The target is Peptidase S24 from Neptuniibacter, possibly a single domain of it.

Target sequence: MFRIVKVQGQSMEPYLSDGDFVLIYRRVKRLSVGDVVVCQHPTYPRLIKKIIEINEQGDILLTGCNPAGISTEEMGWVPAKLVEGKVIWEIRARNKH

Starting nanobody, numbered sequentially along the chain: QVQLQESGGGLVQAGGSLRLSCTVSGRTSSNSVMGWFRQAAGKGREFVAAMFLSDGGTYHTDSVKGRFTISKDSAKNTMYLQMNSLKPEDTAVYYCAHLKIEGEQSPDPGENNWGQGTQVTVSS

Structure prediction before any mutation:
């Protein structure tokens, strides 16, 4: 089960730029620190972020790659059930032929 | 409804070439991608190449760059994957796909469509 998502905004710079695409795999069995995920959030729109911590309940902490974006503190702990999928491949607009 | 049918698979020696075809029927969206994926025995399905229908831009996964080329013949409603310099690790079932593009904040519930697959076997 694969989905293509267009990146919007600057929060994942320099890793992902506005107009890049990610391919996500939605059958997520396990989450690990360092995974990049697409997820829902209780107060923010759908997010693309990196996991930096997982607690004993399986909730995740997230970071954007760009310090100017939404902070880890602002996002808070996010239940794993809100993860829509893992990013498995980046499709960068600058590599488009 | 979009329907896809792959053809052109087969057995080939390492270093050889094959061209896969994907015949497309039905109405495609300009906000979508036509792609090739593959699945080796006992492994998950992986991305190979894509063409964006909005502008015809193409992308290839690193392991096939320079060897595989995705292309399209609009007159025949057919997408191709030209596979050159084939290696045994290219052995897989190859799938053609039509994938809707979602905005980061705007999920699109539109249908993704897959072909039945065509076997490519590369012998050493």
């Amino acid at each position: 089960m694969f989905r293509i998502v267009k990146v919007q905004g600057q929060s994942m710079e320099p890793y992902l730029s506005d107009g890049d695409f990610v391919l996500i795999y939605r059958r997520v069995k396990r989450l690990s620190v360092g995974d990049v995920v697409v997820c829902q959030h209780p107060t923010y729109p759908r997010l693309i972020k990196k996991i930096i911590e997982i607690n004993e309940q399986g909730d995740i902490l997230l970071t954007g790659c760009n310090p100017a974006g939404i902070s880890t503190e602002e996002m808070g702990w996010v239940p794993a059930k809100l993860v829509e999928g893992k990013v498995i491949w980046e499709i960068r607009a600058r590599n488009k032929h | 409804q979009v329907q896809l049918q792959e053809s052109g698979g087969g057995l080939v020696q390492a270093g050889g070439s094959l061209r896969l075809s994907c015949t497309v029927s039905g109405r495609t969206s300009s906000n979508s991608v036509m792609g090739w994926f593959r699945q080796a025995a006992g492994k998950g399905r992986e991305f190979v190449a894509a063409m964006f229908l909005s502008d015809g831009g193409t992308y290839h996964t690193d392991s096939v760059k320079g060897r595989f080329t995705i292309s399209k013949d609009s007159a025949k409603n057919t997408m191709y994957l030209q596979m050159n310099s084939l290696k045994p690790e290219d052995t897989a079932v190859y799938y053609c796909a039509h994938l809707k593009i979602e905005g980061e904040q705007s999920p699109d519930p539109g249908e993704n469509n897959w072909g039945q697959g065509t076997q490519v076997t590369v012998s050493s």

All structures and outcomes here are predictions from a structural model, and none has been checked by experiment.

Changing the nanobody's Phe52 to Met, Glu102 to Tyr and Gly110 to Leu gives a mutant that ranks worse than the starting parent sequence. In the parent, Phe52 in CDR2 rests against target Phe21, Ile91 and Lys96, and Glu102 in CDR3 forms salt bridges with target Arg3 and Arg46. Tyrosine cannot supply that charge, which may matter, but the model cannot place this mutant reliably.

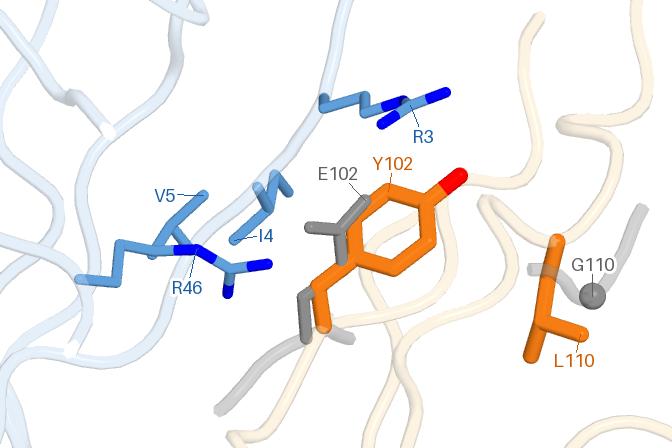
Glu102 to Tyr and Gly110 to Leu near target Arg3, Ile4, Val5 and Arg46, with old side chains gray, new ones orange and target residues blue. These views use one predicted model apiece and draw its polar contacts as dashes; the text goes by what most predictions agree on, which may be fewer bonds.

Asp55 to Val, Glu102 to Leu and Glu104 to Pro together are predicted to be harmful. The position of the binder is again uncertain, so any explanation is tentative. The substitutions remove acids that pair with target Lys96, Arg3 and Arg46. Proline also lacks an amide hydrogen, which could disrupt the backbone pairing of binder position 104 with target Lys6.

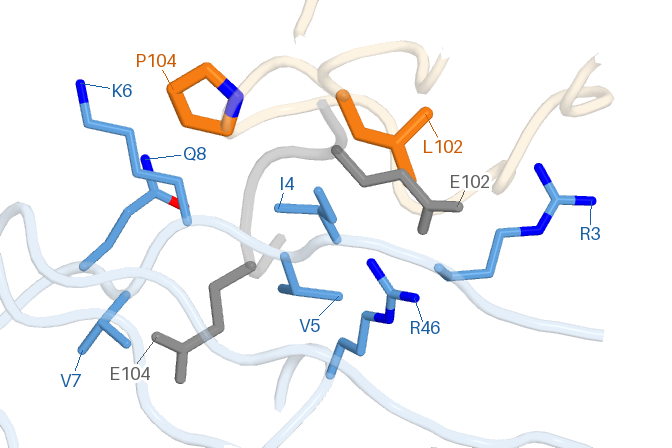
Glu102 to Leu and Glu104 to Pro, laid onto the parent's pose beside target residues Arg3 through Gln8 and Arg46.

With Val33 to Phe, Gly103 to Arg and Glu104 to Leu, the nanobody is a far better predicted binder. Val33 in CDR1 reached only target Ile4, whereas the phenyl ring spans Ile4, Phe21 and Ile91. In CDR3, Leu104 keeps the backbone bonds to target Lys6 and Gln8 and its contact with Ile48, while adding Val5 and Arg46. Arg103 makes only glancing contact. Fuller coverage of these two largely nonpolar patches probably explains the gain, though no substitution is tested alone. This mutant becomes the parent sequence.

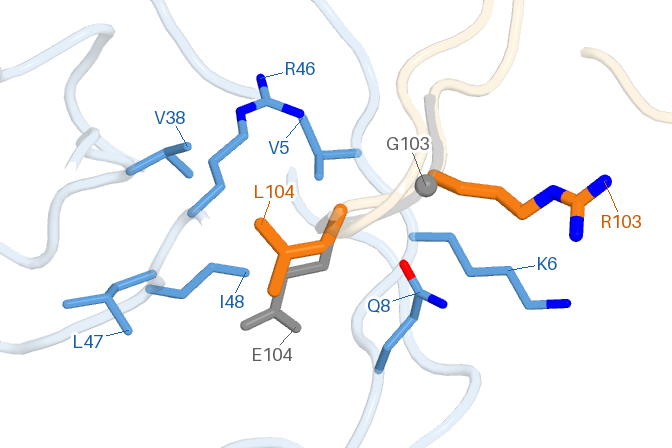
Glu104 to Leu and Gly103 to Arg among target Val5, Lys6, Gln8, Val38, Arg46, Leu47 and Ile48.

The mutant carrying Thr28 to Ile, Gln105 to Asp and Gly110 to Asp ranks better. Asp105 gives up a hydrogen bond to the backbone of target Arg46 but engages target Gln8 with its side chain as well as its backbone. The backbones of binder Asp110 and Asp108 now bond to target Arg3, and extra negative charge may suit this basic surface. Position 28 has no lasting contact with the target before or after. All three substitutions pass into the parent sequence.

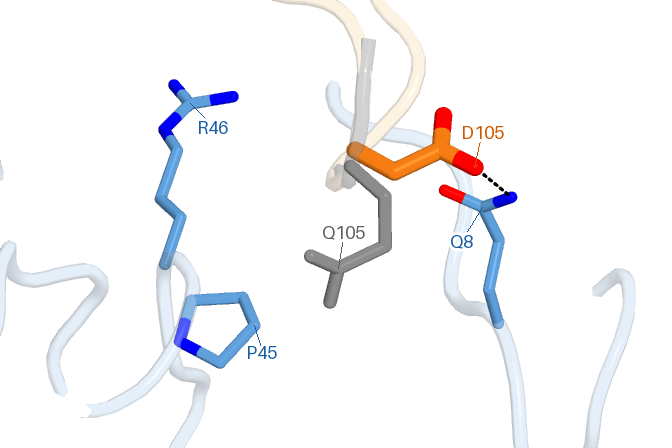
Gln105 to Asp beside target Gln8, Pro45 and Arg46.

Arg103 to Gly, Asp105 to Gln and Pro109 to Arg, all in CDR3, are computed to be neutral as a set, and the parent is kept. Glycine retains the backbone bond to target Arg46, Gln105 still lies against target Gln8, and position 109 only grazes target Arg3 either way. Since two of these reverse earlier substitutions, neither Arg103 nor Asp105 appears essential.

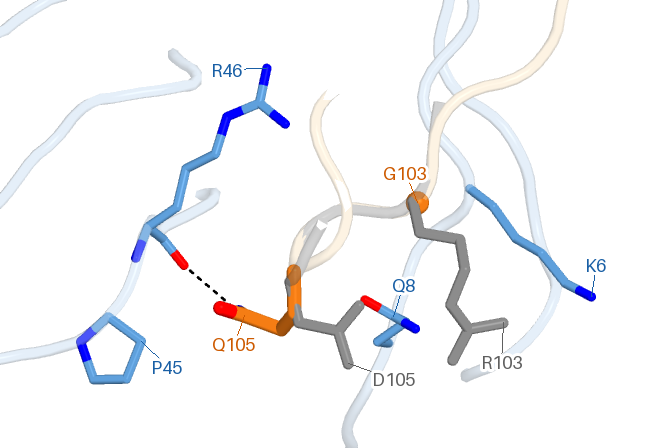
Arg103 to Gly and Asp105 to Gln near target Lys6, Gln8, Pro45 and Arg46.

Substituting Phe33 to Trp, Lys100 to Val and Ile101 to Phe makes binding less likely, by the model. Trp33 meets the same target residues as phenylalanine, Phe101 adds target Lys6, and position 100 stays peripheral. Binder Phe52, however, loses target Phe21. Two larger rings may crowd this patch, but the contacts do not clearly explain the decline.

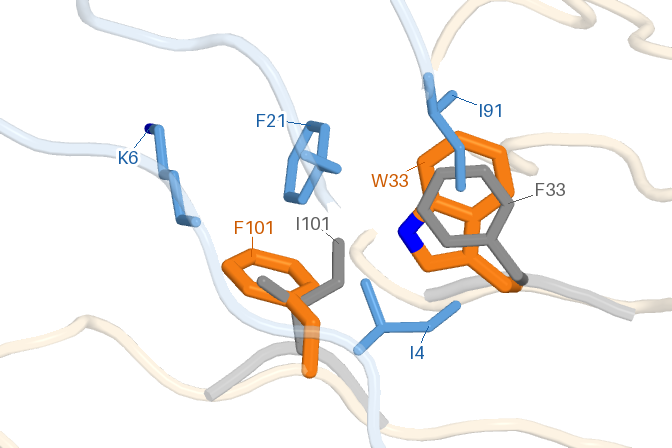
Phe33 to Trp and Ile101 to Phe against target Ile4, Lys6, Phe21 and Ile91.

The combination of Phe52 to Ile, Asp55 to Arg and Pro109 to Glu is computed to be unfavorable. Ile52 still touches target Phe21. Arg55 in CDR2 reaches target Phe21, Ala93 and the backbone of Gly19, but brings its positive charge close to target Lys6. That repulsion may contribute, as may the loss of contact between binder Phe33 and target Phe21.

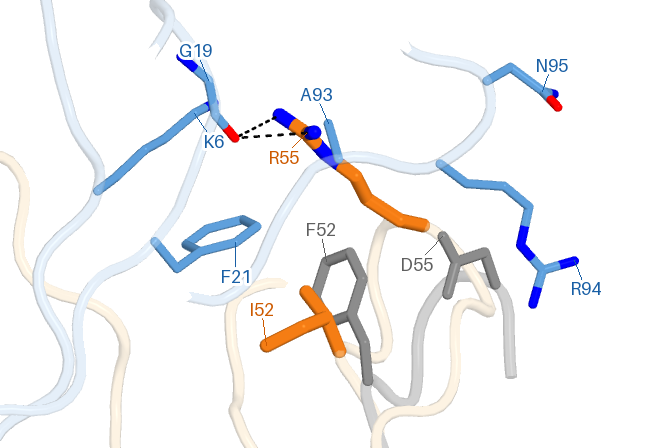
Asp55 to Arg and Phe52 to Ile near target Lys6, Gly19, Phe21, Ala93, Arg94 and Asn95.

Arg103 to Asn, Asp108 to Ser and Asp110 to Gly leave the ranking about level, so the parent stands. Asn103 keeps the bond to target Arg46 and Gly110 the bond to target Arg3, although Ser108 loses its own. These are backbone bonds, which may be why the side chains can vary.

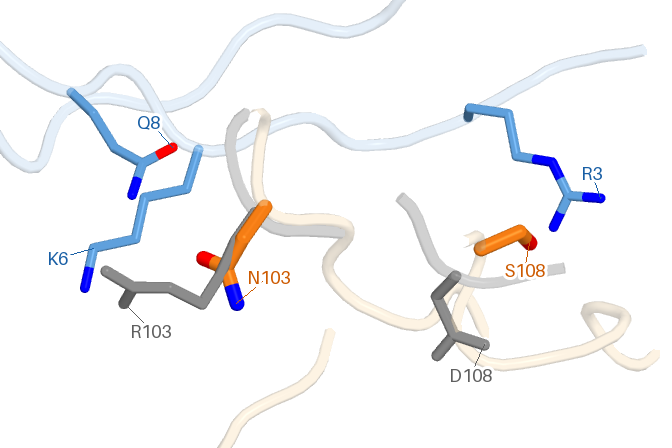
Arg103 to Asn and Asp108 to Ser near target Arg3, Lys6 and Gln8.

A mutant with Leu99 to Met, Lys100 to Glu and Leu104 to Tyr ranks far worse. Positions 99 and 100 relate to target Ile4 much as before. Tyr104, though, only skims target Gln8 and Arg46 and no longer reaches Val5 or Ile48. Binder residues 102, 103 and 105 lose backbone bonds too, suggesting that the ring does not fit where leucine sat and unseats the loop.

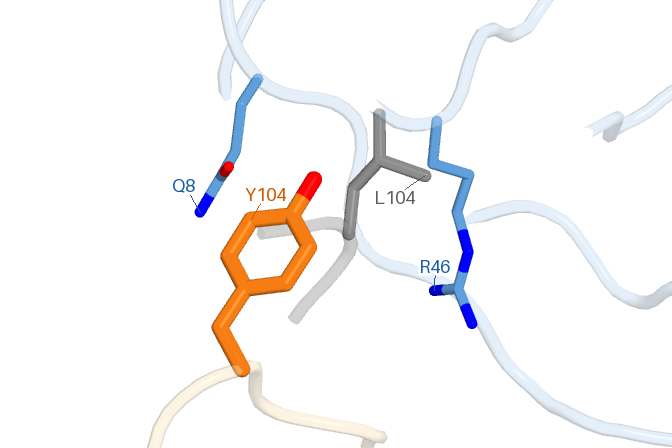
Leu104 to Tyr beside target Gln8 and Arg46, with the parent laid onto the mutant's pose.

Tyr59 to Phe, Leu104 to Val and Asp105 to Glu make a much poorer predicted binder. Phe59 in CDR2 keeps its contact with target Ile91, while Val104 and Glu105 retain only faint contacts and lose their hydrogen bonds. Valine is nonpolar but shorter than leucine, so reach probably matters at 104 as well as hydrophobicity.

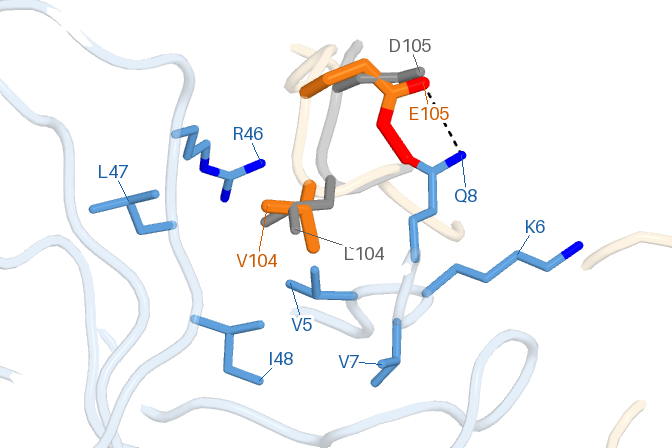
Leu104 to Val and Asp105 to Glu beside target Val5 through Gln8 and Arg46 through Ile48.

The model finds binding less likely after Phe33 to Leu, Asp108 to Tyr and Asp110 to Thr. Leu33 touches target Ile4 but falls short of Phe21 and Ile91, and positions 108 and 110 both lose their backbone bonds to target Arg3. Either loss could be responsible.

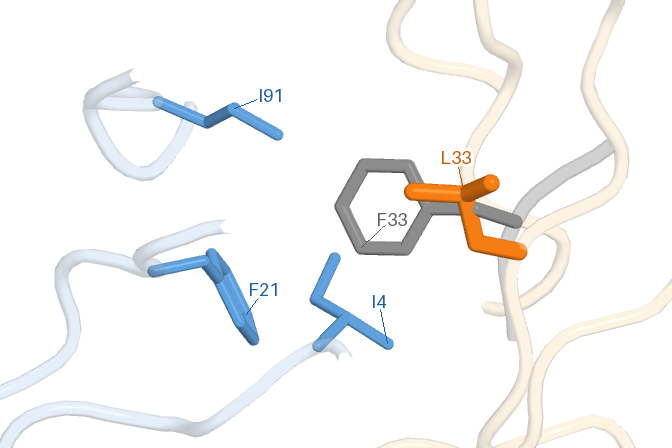
Phe33 to Leu facing target Ile4, Phe21 and Ile91.

Phe33 to Ile, Arg103 to Gly and Asp105 to Asn also rank worse. Like valine and leucine, Ile33 reaches only target Ile4. Gly103 and Asn105 keep their backbone bonds, although the side-chain bond to target Gln8 goes. Glycine at 103 was tolerated earlier, which points toward the missing ring as the likelier cause.

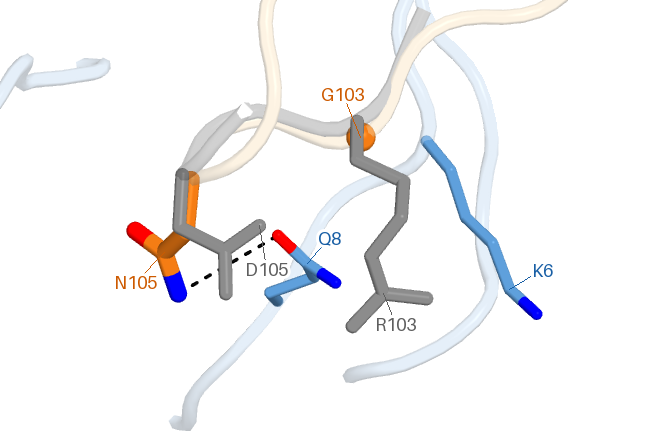
Arg103 to Gly and Asp105 to Asn near target Lys6 and Gln8.

Glu102 to Ala, Arg103 to Pro and Leu104 to Glu are predicted to be very harmful. Alanine gives up the salt bridges to target Arg3 and Arg46, and Glu104 contacts only target Gln8. Pro103 preserves its backbone bond, but the binder shifts and Asp105 comes away from target Gln8. The loop seems to have lost both its charged and its nonpolar anchor.

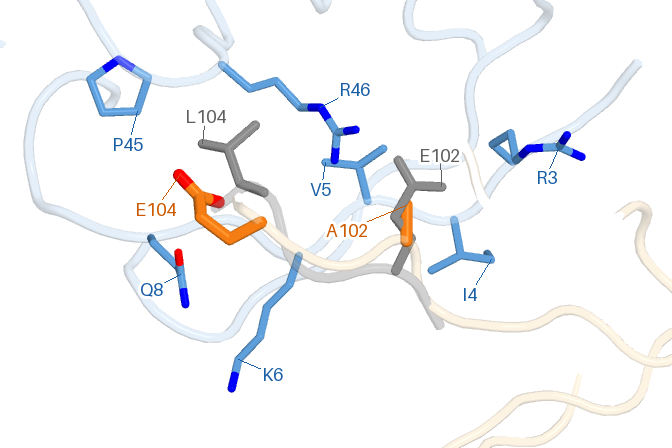
Leu104 to Glu and Glu102 to Ala near target Arg3 through Lys6, Gln8, Pro45 and Arg46.

The mutant with Asp55 to Thr, Leu104 to Pro and Asp110 to Gly ranks far worse. Asp55 was marginal in the parent, and Gly110 appeared in a neutral mutant, so proline is the main suspect. It touches only target Gln8, and binder positions 103 to 105 lose their backbone bonds. A new salt bridge from binder Asp108 to target Arg3 does not make up the difference.

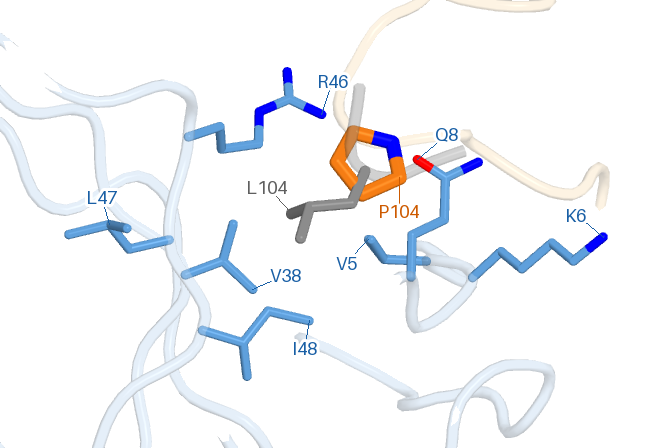
Leu104 to Pro among target Val5, Lys6, Gln8, Val38, Arg46, Leu47 and Ile48.

Phe33 to Met, Phe52 to Tyr and Asp105 to Ser yield a poorer predicted binder. Met33 covers the same target residues as phenylalanine, Tyr52 stays on target Phe21, and Ser105 keeps the hydrogen bonds to target Gln8, though with less packing. These contacts offer no clear reason for the result.

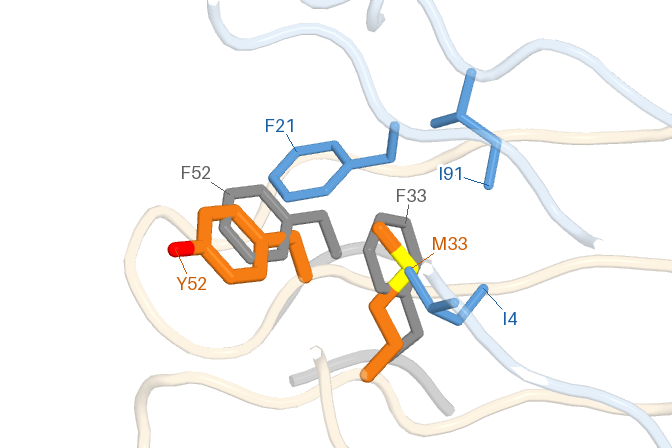
Phe33 to Met and Phe52 to Tyr against target Ile4, Phe21 and Ile91.

Tyr59 to Leu, Arg103 to Tyr and Leu104 to Thr are computed to be strongly unfavorable. Leu59 adds contact with target Trp89, and Tyr103 with target Lys6. Thr104, however, keeps only a backbone bond to target Gln8, and binder Asp105 loosens its hold on that residue. Threonine, like valine, is probably too short to take leucine's place.

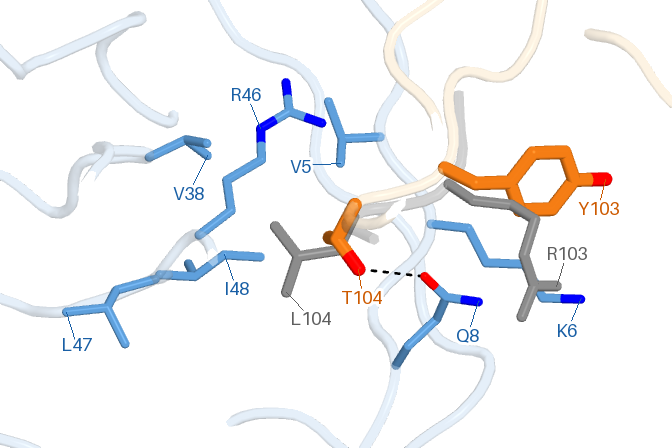
Leu104 to Thr and Arg103 to Tyr among target Val5, Lys6, Gln8, Val38, Arg46, Leu47 and Ile48.

The best design is the parent sequence carrying Thr28 to Ile, Val33 to Phe, Gly103 to Arg, Glu104 to Leu, Gln105 to Asp and Gly110 to Asp. It ranks far better than the starting nanobody, and the model is moderately confident of its interface.

Final sequence: QVQLQESGGGLVQAGGSLRLSCTVSGRISSNSFMGWFRQAAGKGREFVAAMFLSDGGTYHTDSVKGRFTISKDSAKNTMYLQMNSLKPEDTAVYYCAHLKIERLDSPDPDENNWGQGTQVTVSS

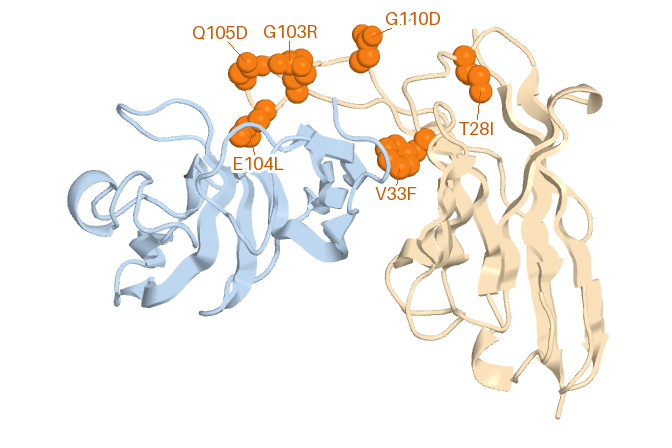
The whole final complex, with the target pale blue, the binder pale orange and the side chains that differ from the start as orange spheres.

The predictions favor a binder that covers two nonpolar patches and runs its CDR3 backbone along target Ile4 to Gln8. The strongest preference is for leucine at binder position 104, against target Val5, Arg46 and Ile48: every mutant replacing it with a shorter, aromatic, charged or proline residue ranks far worse. Phenylalanine is favored at 33, spanning target Ile4, Phe21 and Ile91 with support from binder Phe52, Tyr59, Leu99 and Ile101. Smaller aliphatic residues there cover less, and mutants with tryptophan or methionine also rank worse.

The model further favors keeping Glu102 paired with target Arg3 and Arg46, and a polar residue such as Asp or Gln at 105 beside target Gln8. Binder positions 103, 108 and 110 bond through the backbone and appear more tolerant. Framework residues Phe37, Arg45, Phe47 and Trp114 cover target Phe2, Leu23 and Trp89, but were never varied. The predictions argue against placing positive charge at binder position 55 near target Lys6, and against anything that pulls CDR3 away from its backbone hydrogen bonds.